Sequence changes in a nanobody against a cupin from Pseudomonadota

The target is a cupin from Pseudomonadota; the sequence shown may be one domain of the protein.

Target sequence, numbered sequentially: MKYRKMLLSTLLFTSLAMAEGVEVQPAATQSVTAGDARYFSGNVTVSSRFQRPSPARVGGGVVTFAPAARTAWHTHPLGQTLLVTSGSGWVQEWGKPARKIAAGDTVWIAPKVKHWHGASVQQGMSHLAISEQLEGETVTWMEKVADRDYPR

Starting nanobody sequence, also numbered sequentially: QVQLVESGGGSVQPGESLRLSCQASGRISDLDSVAWYRQAPGKQRELVARINSFGFIFYGDSAWGRFTISRDNTRNTVYLQMTSLNVEDTAVYYCNGREHDPDRGGRTYDYWGRGTQVTVSS

All structures and outcomes below are computed predictions, and no binding has been measured in an assay.

Regarding the target, the S29H/D30E/F56L mutant is predicted to be a worse binder than the running best, here the starting design, which is therefore retained. In CDR1, S29 and D30 each use their backbone to hydrogen-bond target R38. In CDR2, F56 lies against target V46, R49 and G60. The mutant has no reliable modelled pose, so its new contacts are unknown. Leucine is smaller than phenylalanine and not aromatic, which may cost contact at position 56, but the three swaps are not separated.

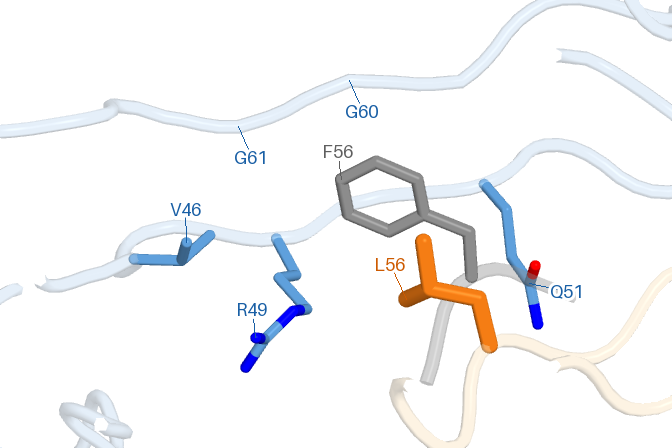
Close-up of F56L, with the old side chain in gray, the new one in orange and target residues, including V46, R49 and G60, in blue. In every panel, a dashed line is a polar contact in that particular model; the discussion ignores those that don't recur across predictions.

Against the running best, D32A/F54A/F58L is predicted to leave a poorer binder, and the starting design stays in place. D32 in CDR1 forms a salt bridge with target R38 and also contacts target Y39. F54 in CDR2 lies against target Y39, F40, V46 and W141, while F58, also in CDR2, meets target Q133 and T138. No dependable pose is available for the mutant. Alanine can supply neither the charge of D32 nor the bulk of F54, a likely reason for the loss, though the share of each swap is unknown.

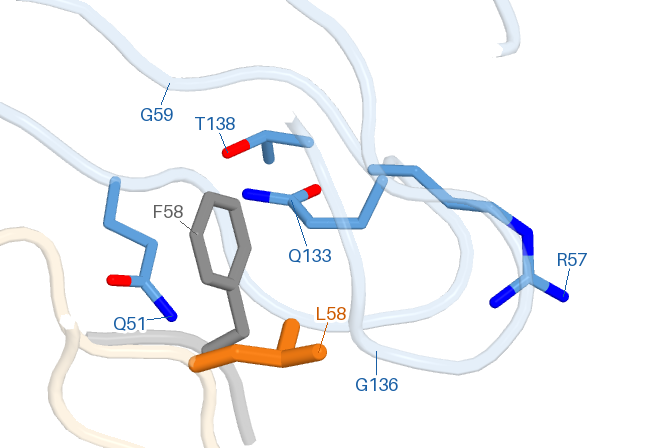
Close-up of F58L, with target residues including Q51, Q133 and T138.

F54V/F58M/H100Y is predicted to weaken binding to the target, so the starting design is still the running best. The two CDR2 phenylalanines have the contacts just described, and H100 in CDR3 rests on target T140. The model again offers no trustworthy view of the replacements. Valine is much smaller than phenylalanine and may fill less of the space at position 54; the combined swaps do not show whether that is decisive.

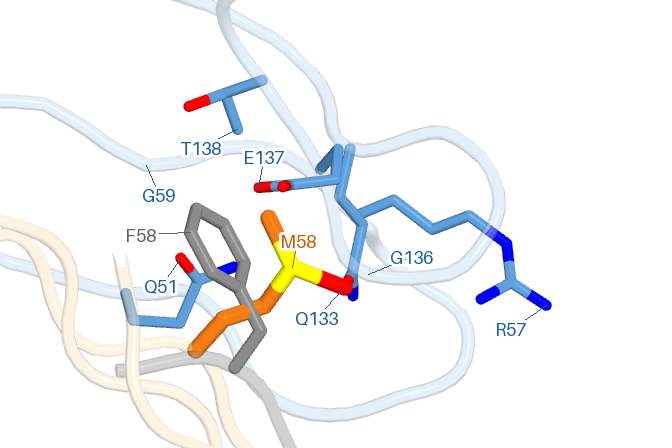
Close-up of F58M, with target residues including Q51, Q133 and T138.

With D103T installed, the binder is expected to prove inferior, and the starting design is carried on. This single swap in CDR3 removes a negative charge, yet D103 has no steady contact with the target to lose. The mutant's pose is also unreliable. The contacts do not explain the result.

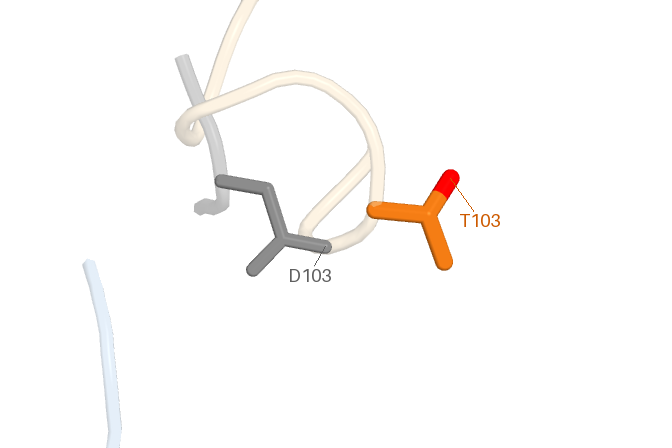
Close-up of D103T, laid onto the earlier design's pose, with no target residue close enough to be drawn.

Regarding the target, the F54L mutant is predicted to be a better binder than the running best, and it becomes the new one. L54 sits against target G35 and F40 in place of the broader set of Y39, F40, V46 and W141, and the backbone hydrogen bond to target R49 survives. Neighbouring I57 loses its contacts with target Q51. The gain thus comes despite fewer listed contacts; a plausible reason is that the smaller, still greasy leucine fits this site with less crowding.

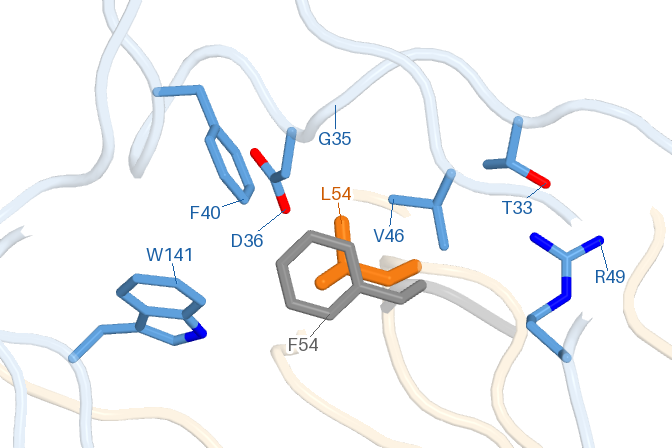
Close-up of F54L, with target residues including G35, F40, V46, R49 and W141.

Against the running best, R50Y/F56L/R98W is predicted to leave a much poorer binder, so the F54L design is kept. R50 in CDR2 hydrogen-bonds the backbone of target G136, and R98 in CDR3 forms a salt bridge with target E137. F56 covers target V46, R49, G60 and G61. The mutant's pose cannot be trusted. Two positive charges are gone from beside an acidic residue, which probably hurts, although F56L may contribute too.

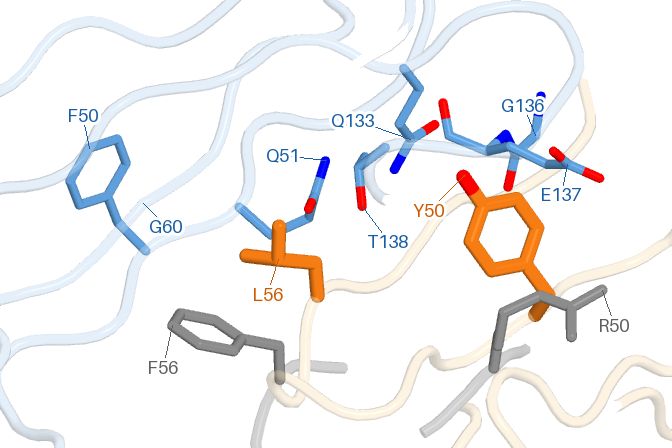
Close-up of R50Y and F56L, with target residues including G60, G136 and E137.

N52Q/F56W is predicted to strengthen binding to the target by a large margin, and this mutant becomes the running best. Both swaps are in CDR2. N52 has no steady target contact, whereas Q52 hydrogen-bonds target T138 and the backbone of target G136. W56 retains the contacts with target V46, R49 and G60 and adds a hydrogen bond to the backbone of G60. Elsewhere, Y37 gains a bond to target E135, and H100 one to the backbone of target W141. The likely benefit is extra polar contact without loss of aromatic bulk, but the two swaps cannot be credited separately.

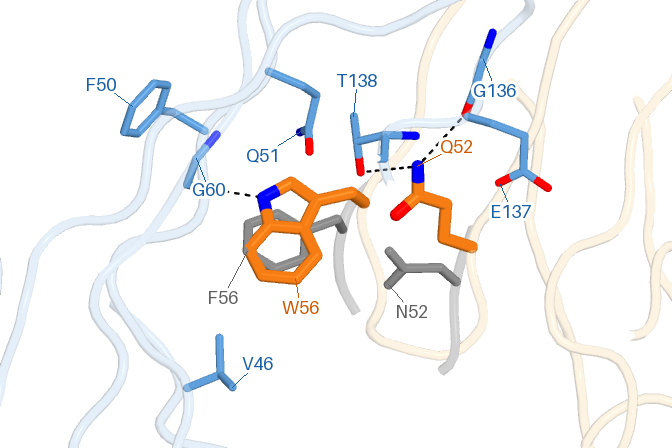
Close-up of N52Q and F56W, with target residues including V46, G60, G136 and T138.

With F58Y/D103T/R104K installed, the binder is expected to prove far inferior, and the N52Q/F56W design remains the reference. F58 now lies against target Q51, G59, Q133, G136 and T138; Y58 keeps only Q133 and G136. The CDR3 residues at 103 and 104 have no steady target contact before or after. Hydrogen bonds from S33 to target E137 and from Y37 to target E135 disappear. The hydroxyl added at position 58 may suit this site poorly, though the swaps were made together.

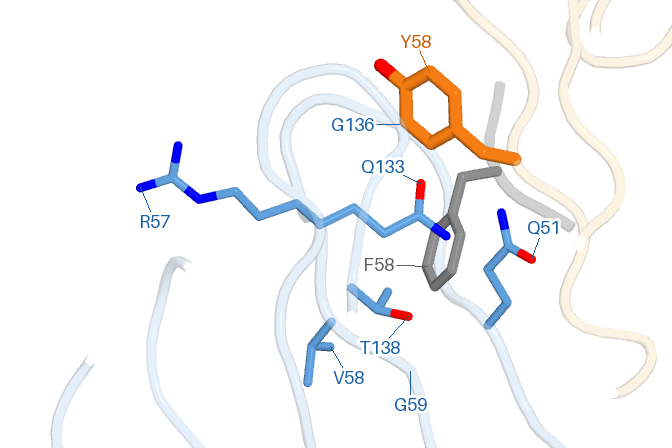
Close-up of F58Y, with target residues including Q51, G59, Q133, G136 and T138.

Regarding the target, the S29I/F58P/G105P mutant is predicted to be a far worse binder than the running best, which is unchanged. I29 preserves the backbone hydrogen bond to target R38, and P105 in CDR3 gains contact with target E143. P58, however, touches only target Q133 and G136, and the S33 and Y37 hydrogen bonds are lost again. Proline lacks the aromatic ring of phenylalanine, a probable handicap here, but the other swaps may also matter.

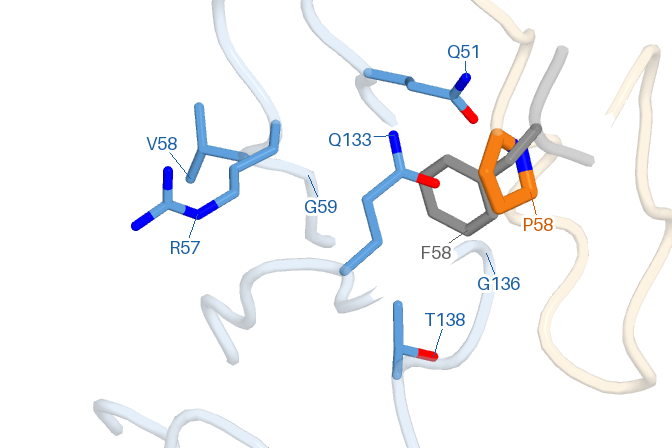
Close-up of F58P, with target residues including Q51, G59, Q133, G136 and T138.

Against the running best, D30G/L54F/W56F is predicted to leave a much poorer binder, and the N52Q/F56W design is retained. G30 still hydrogen-bonds target R38 through its backbone. F54 keeps its backbone bond to target R49 but loses side-chain contact with target Y39 and F40. F56 no longer touches target V46 or R49 and cannot form the side-chain hydrogen bond that W56 makes to G60. Losing that polar group is one likely cost; the effects of the three swaps remain entangled.

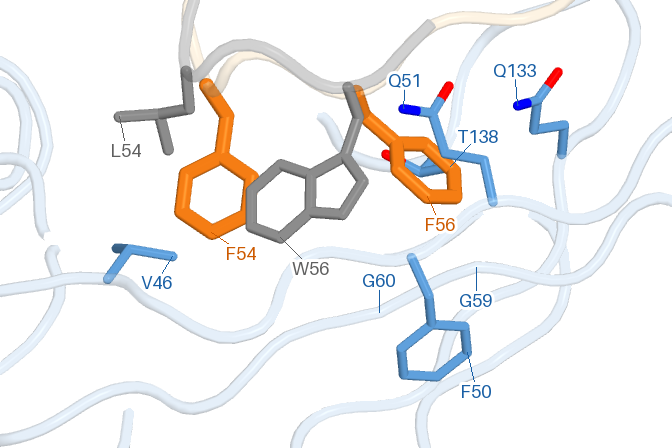
Close-up of L54F and W56F, with target residues including V46, G59 and G60.

P102R/D103T/R104K is predicted to strengthen binding to the target, and it becomes the running best. These swaps are adjacent in CDR3. P102 rests on target M142, while R102 reaches target R38, Y39 and W141. K104 gains contact with target E143, and T103 only grazes target M142 and E143. R102 lies near the like charge of R38, an unfavourable feature that its wider contact may outweigh. D103T and R104K also occurred in the much poorer F58Y mutant, so they do not guarantee a gain.

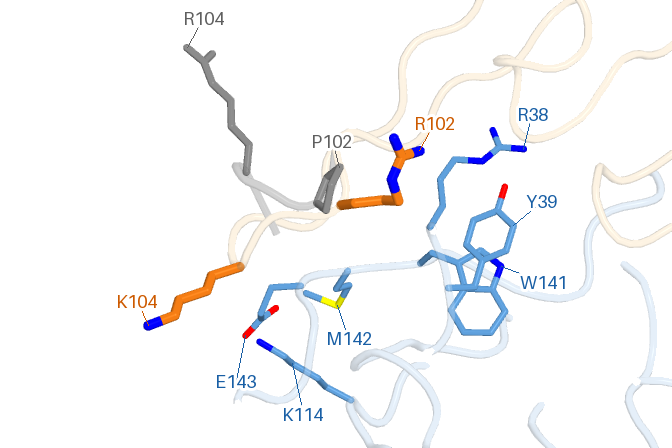
Close-up of P102R and R104K, with target residues including R38, Y39, W141, M142 and E143.

With D32N/R50H installed, the binder is expected to prove far inferior, and the P102R/D103T/R104K design stays. N32 retains its contacts with target Y39 but not the salt bridge to target R38. R50 pairs with target E137 and hydrogen-bonds the backbone of target E135; H50 bonds E137 without a salt bridge and shifts its backbone contact to G136. Weaker charge pairing at both places is the likely cause, with the split between them unresolved.

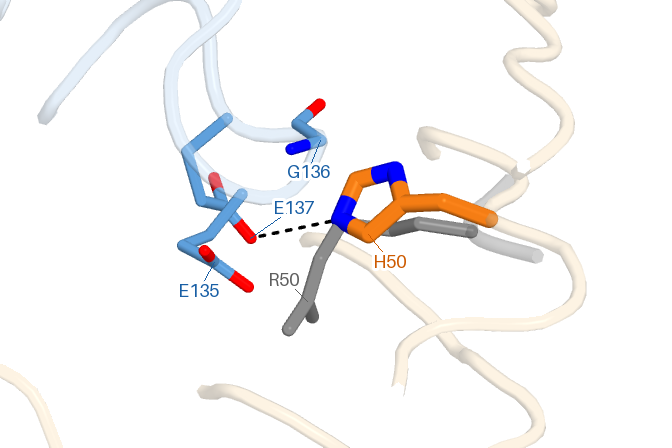
Close-up of R50H, with target residues E135, G136 and E137.

Regarding the target, the L31E/S33N/F58H mutant is predicted to be a far worse binder than the running best, which carries on unaltered. E31 gains a salt bridge with target R38 but comes near the like charge of target D36. N33 loses the hydrogen bond that S33 makes to target E137. H58 bonds target Q133 but gives up Q51, G59 and T138. The more polar histidine may be a poor replacement for phenylalanine, though no single swap can be blamed.

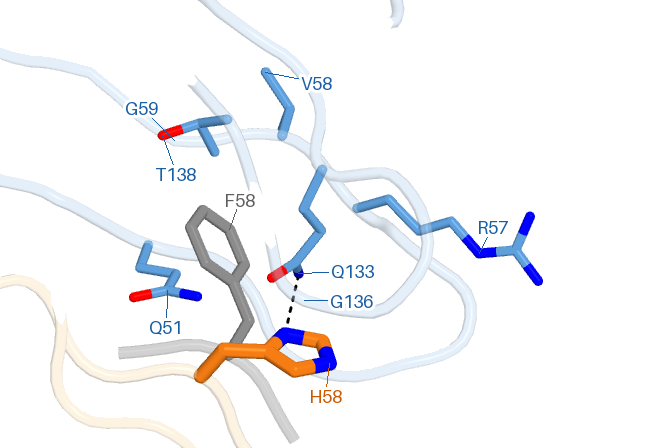
Close-up of F58H, with target residues including Q51, G59, Q133, G136 and T138.

Against the running best, S29W/T108A is predicted to leave a much poorer binder, so the reference does not change. W29 keeps the backbone hydrogen bond to target R38, and its large side chain finds no new partner. T108, in CDR3, only brushed target T140, and A108 has no steady contact. Y37 and L47, both in the framework, lose their contacts with target E135. These changes do not clearly explain so large a drop.

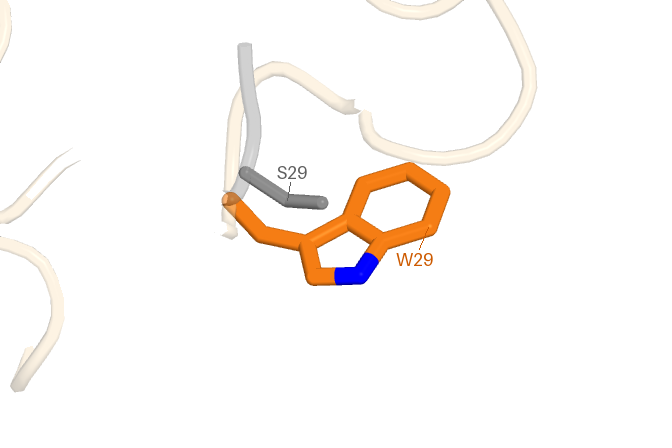
Close-up of S29W, with no target residue close enough to be drawn.

S29L/R50Y/L54I is predicted to weaken binding to the target greatly, and the running best is again retained. L29 preserves the backbone contact with target R38. Y50 still touches target G136 and E137 but has no salt bridge or hydrogen bond there. I54 keeps target Y39 and loses F40. Replacing a charged arginine with neutral tyrosine beside an acid probably costs affinity, while the contributions of the other swaps are unknown.

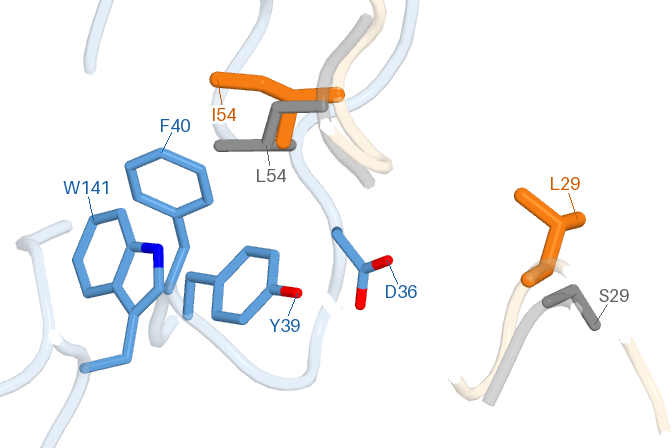
Close-up of S29L and L54I, with target residues including Y39, F40 and W141.

With R50K/G55L installed, the binder is expected to prove far inferior, and the running best stands. K50 maintains the salt bridge with target E137, but its hydrogen bond moves from the backbone of target E135 to that of G136. L55, in CDR2, gains contact with target T33, V46 and R49. S33, Y37 and L47 lose their contacts with target E137 or E135. Adding a bulky side chain in place of glycine may disturb the loop, but the contacts leave the cause open.

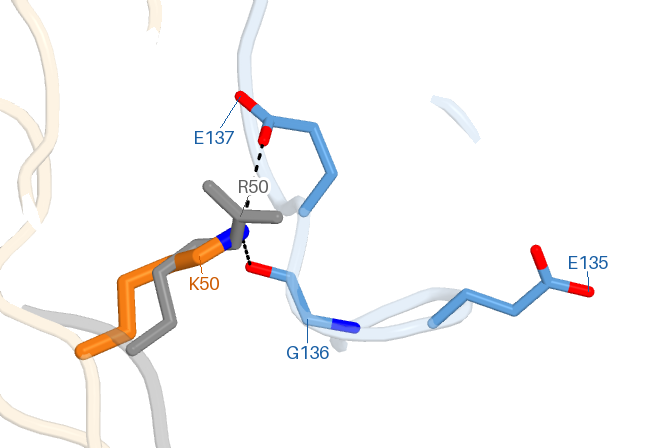
Close-up of R50K, with target residues E135, G136 and E137.

Regarding the target, the W56N mutant is predicted to be a worse binder than the running best, which is kept. N56 hydrogen-bonds target R49 but gives up the contacts of W56 with target V46 and G60. Q52 also loses its bond to the backbone of target G136. As this swap is alone, the loss can be assigned to it; the small polar side chain probably cannot replace the broad aromatic one.

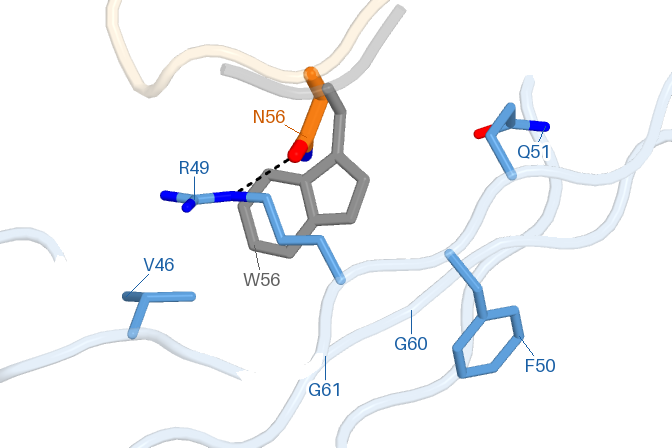
Close-up of W56N, with target residues including V46, R49 and G60.

Against the running best, D32Y/F58G is predicted to leave a much poorer binder, and the P102R/D103T/R104K design is retained. Y32 meets target Y39, V139 and W141 but cannot make the salt bridge to target R38. G58 merely skims target Q51, Q133 and G136. The modelled pose shifts, and D30 loses its backbone bond to R38. Removing a charge and an aromatic side chain together is a likely cause, though their effects are not separated.

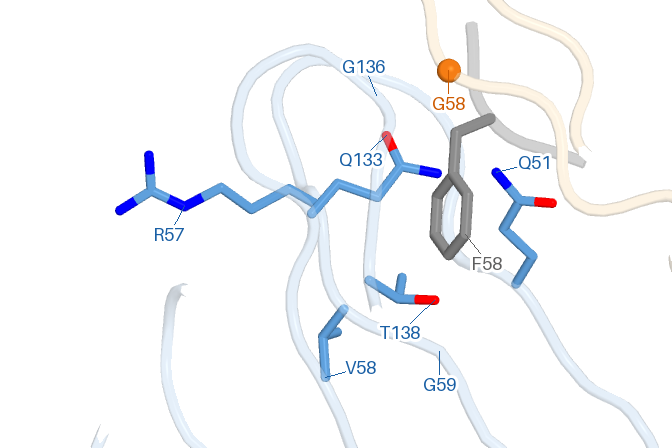
Close-up of F58G, with target residues including Q51, G59, Q133, G136 and T138.

The overall best is the P102R/D103T/R104K mutant, which also carries F54L, N52Q and F56W. It is predicted to bind far better than the starting design, through a confidently modelled interface.

Final nanobody sequence: QVQLVESGGGSVQPGESLRLSCQASGRISDLDSVAWYRQAPGKQRELVARIQSLGWIFYGDSAWGRFTISRDNTRNTVYLQMTSLNVEDTAVYYCNGREHDRTKGGRTYDYWGRGTQVTVSS

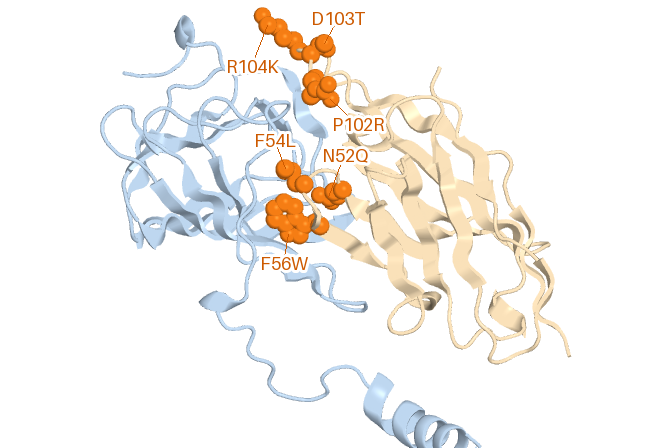
The whole final complex, with the target in pale blue, the binder in pale orange and the side chains that differ from the start as orange spheres.

For this target, the predictions favor a CDR2 that combines greasy bulk with well-placed polar groups. Position 56 favors tryptophan against target V46, R49 and G60: asparagine alone is worse, and mutants with leucine or phenylalanine there also fall short. Position 54 favors leucine; F54L helps by itself, whereas alanine, valine, isoleucine and a return to phenylalanine all appear in poorer combinations. Phenylalanine is the safest choice at 58, since leucine, methionine, tyrosine, proline, histidine and glycine all accompany losses, though never alone. Glutamine at 52 adds polar contacts with target G136 and T138, but its benefit is not isolated from that of W56.

Charge matters around these contacts. The predictions favor an acid at 32 to face target R38, and arginines at 50 and 98 near target E137. Every mutant that changes one of these residues is poorer, always with other swaps present; lysine at 50 accompanies a loss even with its salt bridge intact. In CDR3, R102, T103 and K104 are favored as a set, not as proven individual gains, because D103T alone weakens the starting design. At 29, the contact comes from the backbone, and none of the larger side chains tried there accompanies an improvement. What the predictions advise against is trimming the CDR2 side chains at 56 and 58, removing charges that face opposite charges on the target, and assuming that one new contact will repay the loss of several.